# Fitting a helical minibinder to a glutamine amidotransferase

A protein surface that mixes small nonpolar side chains, aromatic rings and exposed charges poses an awkward chemical problem. A binder must cover the oily parts without crowding them, while leaving each charge either a partner or access to water. Here that surface belongs to a glutamine amidotransferase from Hyphomicrobiales, and the binder is a helical miniprotein of 65 residues.

The target sequence, possibly one domain of the protein: MTKLAIALTEFYADWEVALLMAEGRSSFGLDFTVASPGARPVKSMGGIRVVPEVAVERLDPQDHAGLVVCGGEIWQTDAAPDFGSTIRAFAEAGKLVAGICAGTLALARAGVLDEVTHTSNEAALLATSPAYRGQAFYRDQPAAVSDRMIITAPGTAPITFTAEIFRALGRGSREMEEYLALFGREHGAN

The starting binder: NEEIKNLKMQISELAGILSELQEEFFEAREEGDKEEAEEIKEEIADVGFDMGTLVIMLWAAKKNQ

Here is the predicted structure of the unmutated complex.
Amino acid sequence: MTKLAIALTEFYADWEVALLMAEGRSSFGLDFTVASPGARPVKSMGGIRVVPEVAVERLDPQDHAGLVVCGGEIWQTDAAPDFGSTIRAFAEAGKLVAGICAGTLALARAGVLDEVTHTSNEAALLATSPAYRGQAFYRDQPAAVSDRMIITAPGTAPITFTAEIFRALGRGSREMEEYLALFGREHGAN
Amino acid sequence: NEEIKNLKMQISELAGILSELQEEFFEAREEGDKEEAEEIKEEIADVGFDMGTLVIMLWAAKKNQ
Repeated sequence: MTKLAIALTEFYADWEVALLMAEGRSSFGLDFTVASPGARPVKSMGGIRVVPEVAVERLDPQDHAGLVVCGGEIWQTDAAPDFGSTIRAFAEAGKLVAGICAGTLALARAGVLDEVTHTSNEAALLATSPAYRGQAFYRDQPAAVSDRMIITAPGTAPITFTAEIFRALGRGSREMEEYLALFGREHGAN
Repeated sequence: NEEIKNLKMQISELAGILSELQEEFFEAREEGDKEEAEEIKEEIADVGFDMGTLVIMLWAAKKNQ
């Protein structure tokens, strides 16, 4: 069973990883390790109380296929945790590293966006990180971006974020594409 | 509120400049002009720094509203 680490923070945005986790586990042969800063319980933006399995700082890249950093407002505050060494360890091990919404700011702060194409909610968010040097590679687009096992998305793109992660993990198929397309139909995409 | 409006306008203007410079950067790389690409990359970094400063000011202004 391919296992992904999911890094959650206080007030994490429920919708951003919900499709990934639910469909990944139930339909696409994935399993998940839920982690938080210091292994502390967190409460989602929707009020769900989560007890993590492990601290983010204790995640071992050798035990996982990748790391996914969920977004949330904490990333834009003084209380933002520092996931830098964990994110770099996964990237250096050649594992998938994904960030969505303000979770992409965590990736920018870790220095893993500097030479790959990527996106976020907006370029301005990433510009707030003095460590970020990837401005030339930023793509302003509504869908997720995947480059060399680094996957980024705006918080409004959980569907393409999920699809890019499944594809990177060998779960790309006509069935996967058709199934995820159902979630986009309410917006009238043809 | 006037301060917030002005900050948003300035950030939007820099985002437009950044987008144009990014296109120029990739064109220079495609043409193999390494010196030009490096110069544009440095200009992009300067614009990025200015934009980040404005965004931090915007967050502070919103917090005081």

All structures and binding outcomes described here are computed, not measured in a laboratory. Each trial applies one or more swaps to the working design, the best binder so far, and is judged against it. Residues belong to the binder unless identified as the target's.

## Trial 1: G48I

The predicted change in binding for G48I is a decrease. The swap puts a branched side chain on helix 2 where glycine has none. Neither version docks convincingly, so no reliable contacts explain the loss. G48 stays.

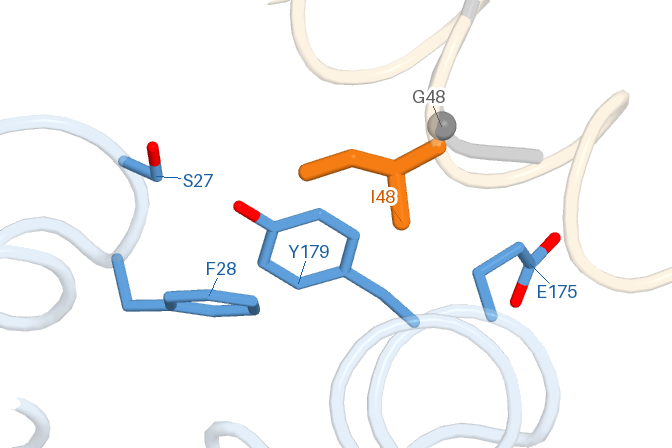
G48I, with the old binder laid onto the new pose, showing the old residue in gray, the new in orange and target S27, F28, E175 and Y179 in blue. In every panel, a dashed line is a polar contact in that particular model; the discussion ignores those that don't recur across predictions.

## Trial 2: F26L and W59N

The bottom line on F26L with W59N is essentially unaffected binding in the prediction. Each helix gives up an aromatic side chain, and the binder still finds no definite placement. That says little about either ring's value in a formed interface. Neither swap is kept.

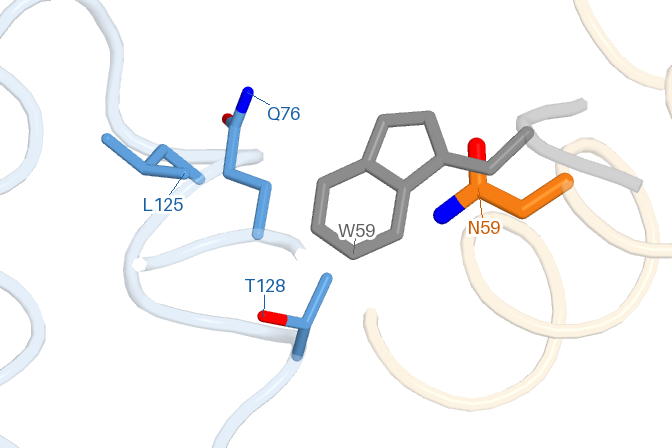
W59N, shown with target Q76, L125 and T128.

## Trial 3: A45I

Under A45I, modelled binding to the target is better. The binder now takes a credible position, with I45 on helix 2 resting against target R133. Arginine has a hydrocarbon stem beneath its charged tip, which isoleucine may reach more readily than alanine. A45I enters the working design.

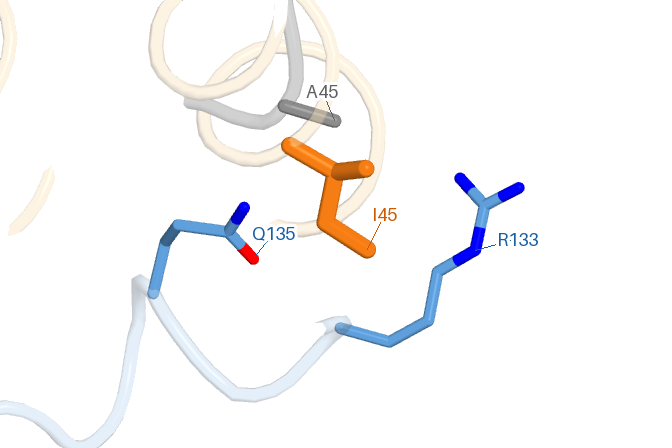
A45I, shown with target R133 and Q135.

## Trial 4: I44A

Predicted affinity following I44A turns out much higher. Alanine on helix 2 touches the same target residues as isoleucine, Q135 and A136, but new contacts appear elsewhere: Q22 meets target Y138, and K41 meets target A136 and F137. The smaller side chain probably lets both helices settle closer. I44A is carried forward.

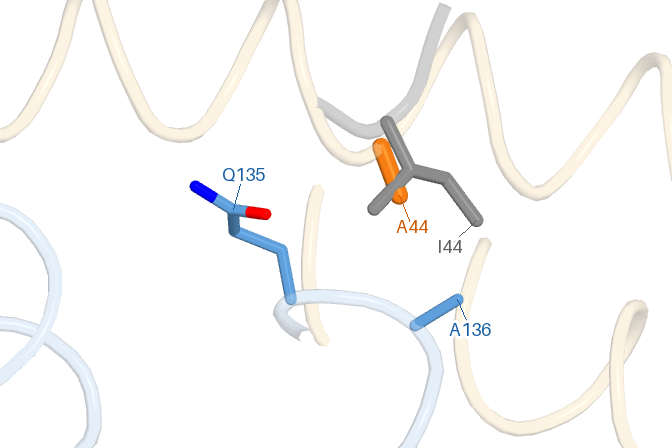
I44A, shown with target Q135 and A136.

## Trial 5: K41R

For K41R, the computed change in binding is negligible. Arginine preserves this helix 2 position's salt bridge to target E115 and its packing against target A136 and F137. It adds a hydrogen bond to the backbone of target D114, which may merely replace one made with water. K41 stays.

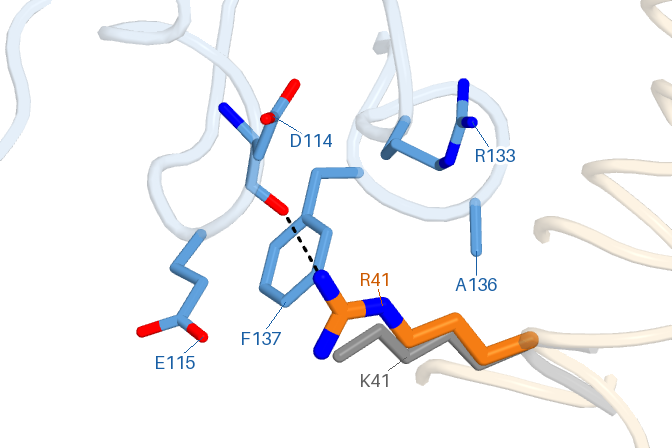
K41R, shown with target D114, E115, A136 and F137.

## Trial 6: F26E

The verdict on F26E is poorer predicted binding. On helix 1, phenylalanine lies against target F137 and R139, whereas glutamate trades that packing for a salt bridge to target R139. The charge pair apparently cannot repay the loss of nonpolar contact. F26 is retained.

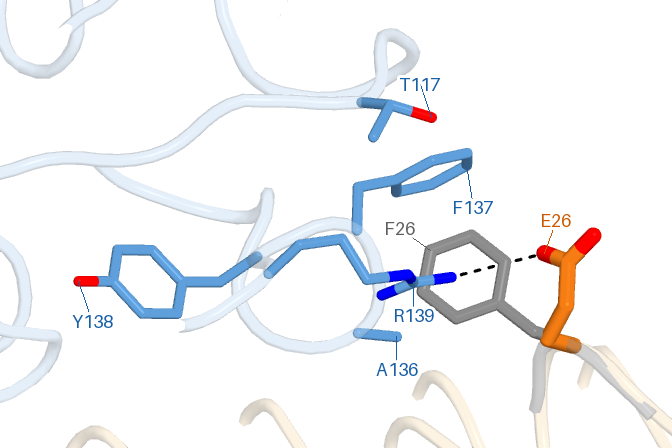
F26E, shown with target residues including F137, Y138 and R139.

## Trial 7: I40V

With I40V, expected binding is about the same. The swap removes one carbon from a helix 2 side chain that has no lasting contact with the target in either form, which plausibly accounts for the indifference. The working design keeps I40.

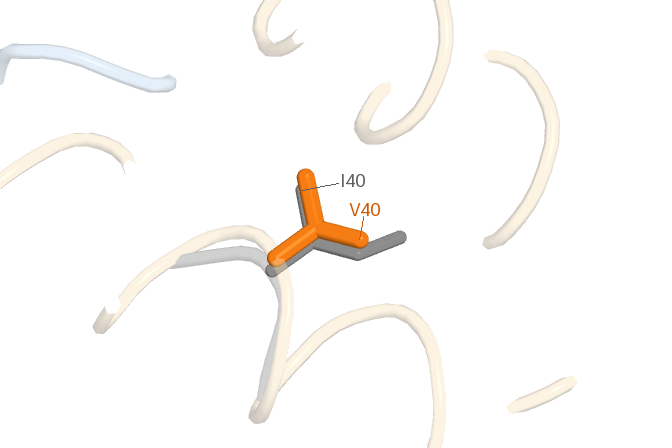
I40V, with no target residue near enough to draw.

## Trial 8: I56V

Modelled affinity after I56V comes out practically unchanged. This helix 2 position does touch the target, at T128, but valine maintains the contact. The extra carbon of isoleucine seems dispensable, though removing it offers no advantage, and I56 stays.

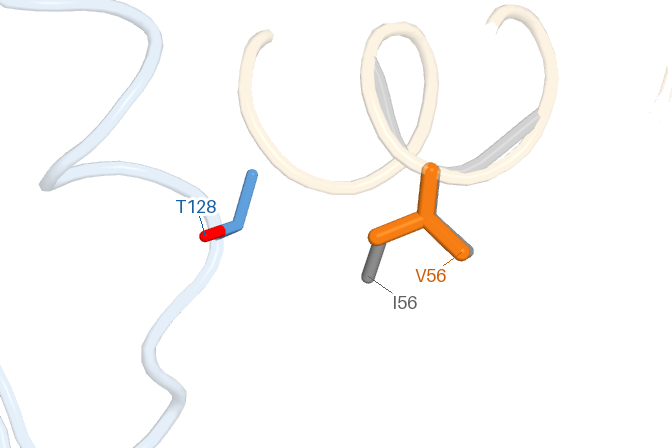
I56V, shown with target T128.

## Trial 9: K5R

K5R registers no real change in predicted binding. The positive charge on helix 1 is conserved, and neither side chain engages the target consistently. The swap is set aside.

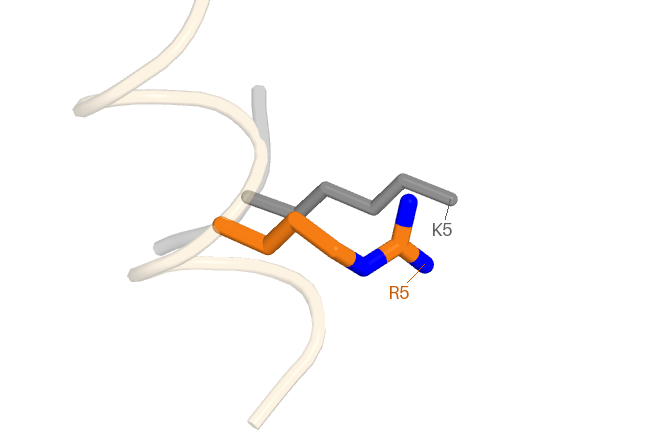
K5R, with no target residue near enough to draw.

## Trial 10: G52N

The upshot of G52N is poorer computed binding. Glycine on helix 2 only grazes target A127 and T128. Asparagine packs against target A127, as M51 now does, but F49 loses target P130 and I56 loses target T128. The added bulk likely shifts the helix, costing contacts about one turn away on either side. G52 remains.

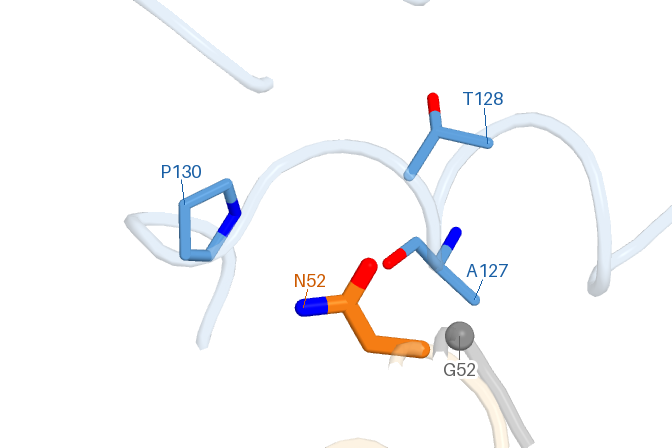
G52N, shown with target A127, T128 and P130.

## Trial 11: S19K and V55T

Under S19K and V55T together, predicted binding is better. On helix 1, serine has no regular partner, while the longer, positive lysine forms a salt bridge with target D140. On helix 2, threonine keeps valine's contact with target T128 and adds target A124, offering a similar shape with a hydroxyl in place of a methyl. Either swap or both could supply the gain, and both join the working design.

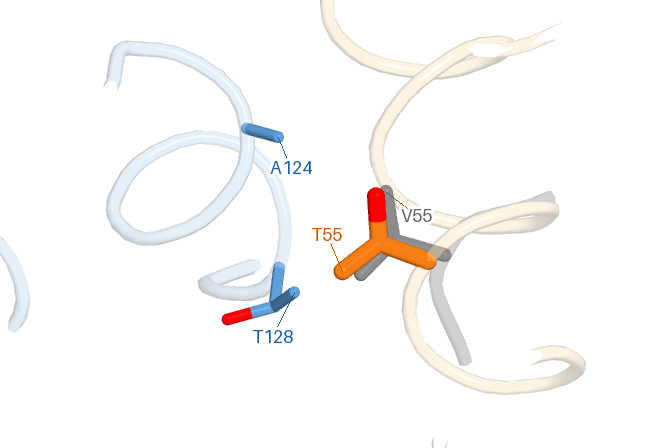
V55T, shown with target A124 and T128.

## Trial 12: K41S and I45F

Computed affinity following K41S and I45F turns out far lower. Serine loses lysine's salt bridge to target E115 and only brushes target A136. One turn along helix 2, phenylalanine still meets target R133 but lacks isoleucine's contact with target Q135. The missing charge pair and an ill-fitting ring are both plausible causes, and this trial cannot separate them. Both swaps are dropped.

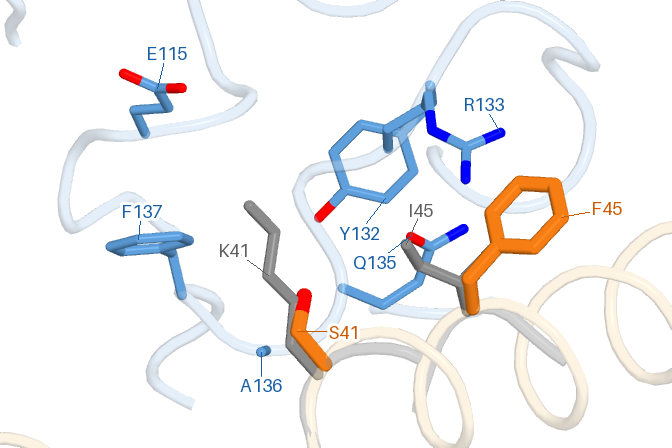
I45F and K41S, shown with target E115, R133, Q135 and A136.

## Trial 13: Q22S and F49V

The expected change in binding for Q22S with F49V is close to none. On helix 1, Q22 hydrogen bonds to the backbone of target Q135 and leans on target A136 and Y138. Serine instead bonds to the backbones of the latter two, packing only against the alanine.

On helix 2, valine gives up the contacts of F49 with target P130 and R133. Meanwhile L18 gains target Q135 and M51 gains target A127, so gains may offset losses. Neither swap is adopted.

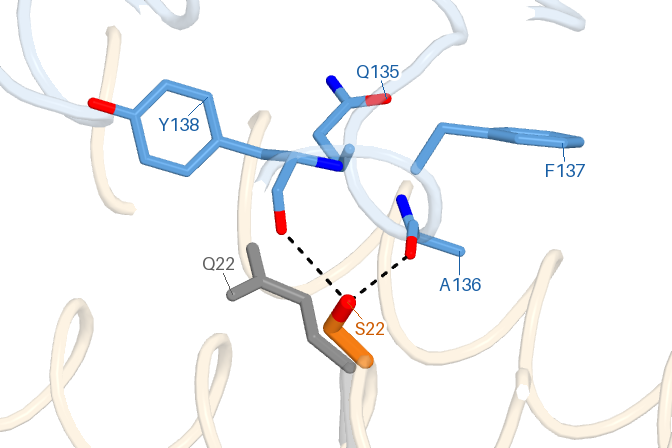
Q22S, shown with target Q135, A136, F137 and Y138.

## Trial 14: R29Y and T55I

The bottom line on R29Y with T55I is much poorer modelled binding. Tyrosine on helix 1 rests against target F137, which arginine only skims, and isoleucine keeps threonine's contacts with target A124 and T128. Along helix 2, however, M51 loses target A123 and A124, and W59 loses target Q76. The larger residue at 55 may lift its neighbors away, or the new ring may tilt the binder. R29 and T55 stay.

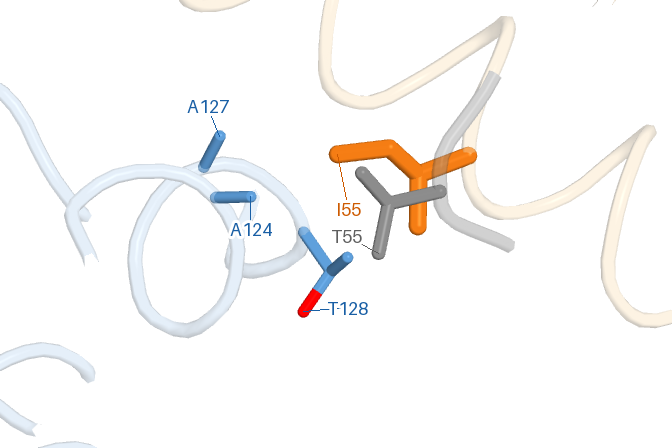
T55I, shown with target A124, A127 and T128.

## Trial 15: F25Y

Under F25Y, binding is predicted to be worse. Either ring on helix 1 sits against target A136 and F137, and L18 even gains a contact with target Q135. These contacts do not explain the loss, although partly burying the new hydroxyl could carry a cost. F25 is kept.

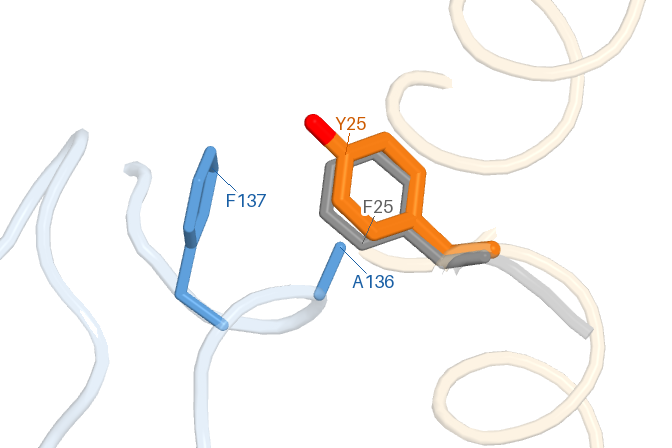
F25Y, shown with target A136 and F137.

## The final design

The best design carries S19K, I44A, A45I and V55T. It has a confidently modelled interface and is predicted to bind far better than the starting binder.

Its sequence: NEEIKNLKMQISELAGILKELQEEFFEAREEGDKEEAEEIKEEAIDVGFDMGTLTIMLWAAKKNQ

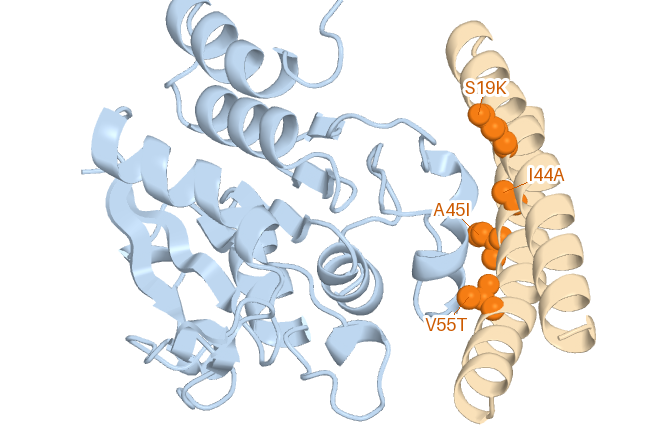
The final complex, with the target in pale blue, the binder in pale orange and side chains that differ from the start as orange spheres.

## What this target wants from a binder

The predictions most clearly favor a small residue beside a larger, branched hydrophobe on helix 2: A44 against target Q135 and A136, and I45 against target R133 and Q135. Farther along, they favor glycine at 52 and a compact residue at 55, with F49, M51, T55, I56 and W59 covering the target around A124, T128 and P130. Valine also serves at 56.

On helix 1, the favored design places F25 against target A136 and F137, F26 against target R139, and a hydrogen-bonding side chain at 22 against the target backbone. Positive K19 and K41 pair with target D140 and E115 respectively, though the evidence for each charge comes from paired swaps.

The predictions disfavor bulk at 44, asparagine at 52, glutamate at 26 and tyrosine at 25, along with isoleucine at 48 in the starting binder. They strongly disfavor K41S with I45F, and R29Y with T55I. Overall, they favor side chains sized to let both helices lie close to the target, and a new contact is no guarantee of a gain.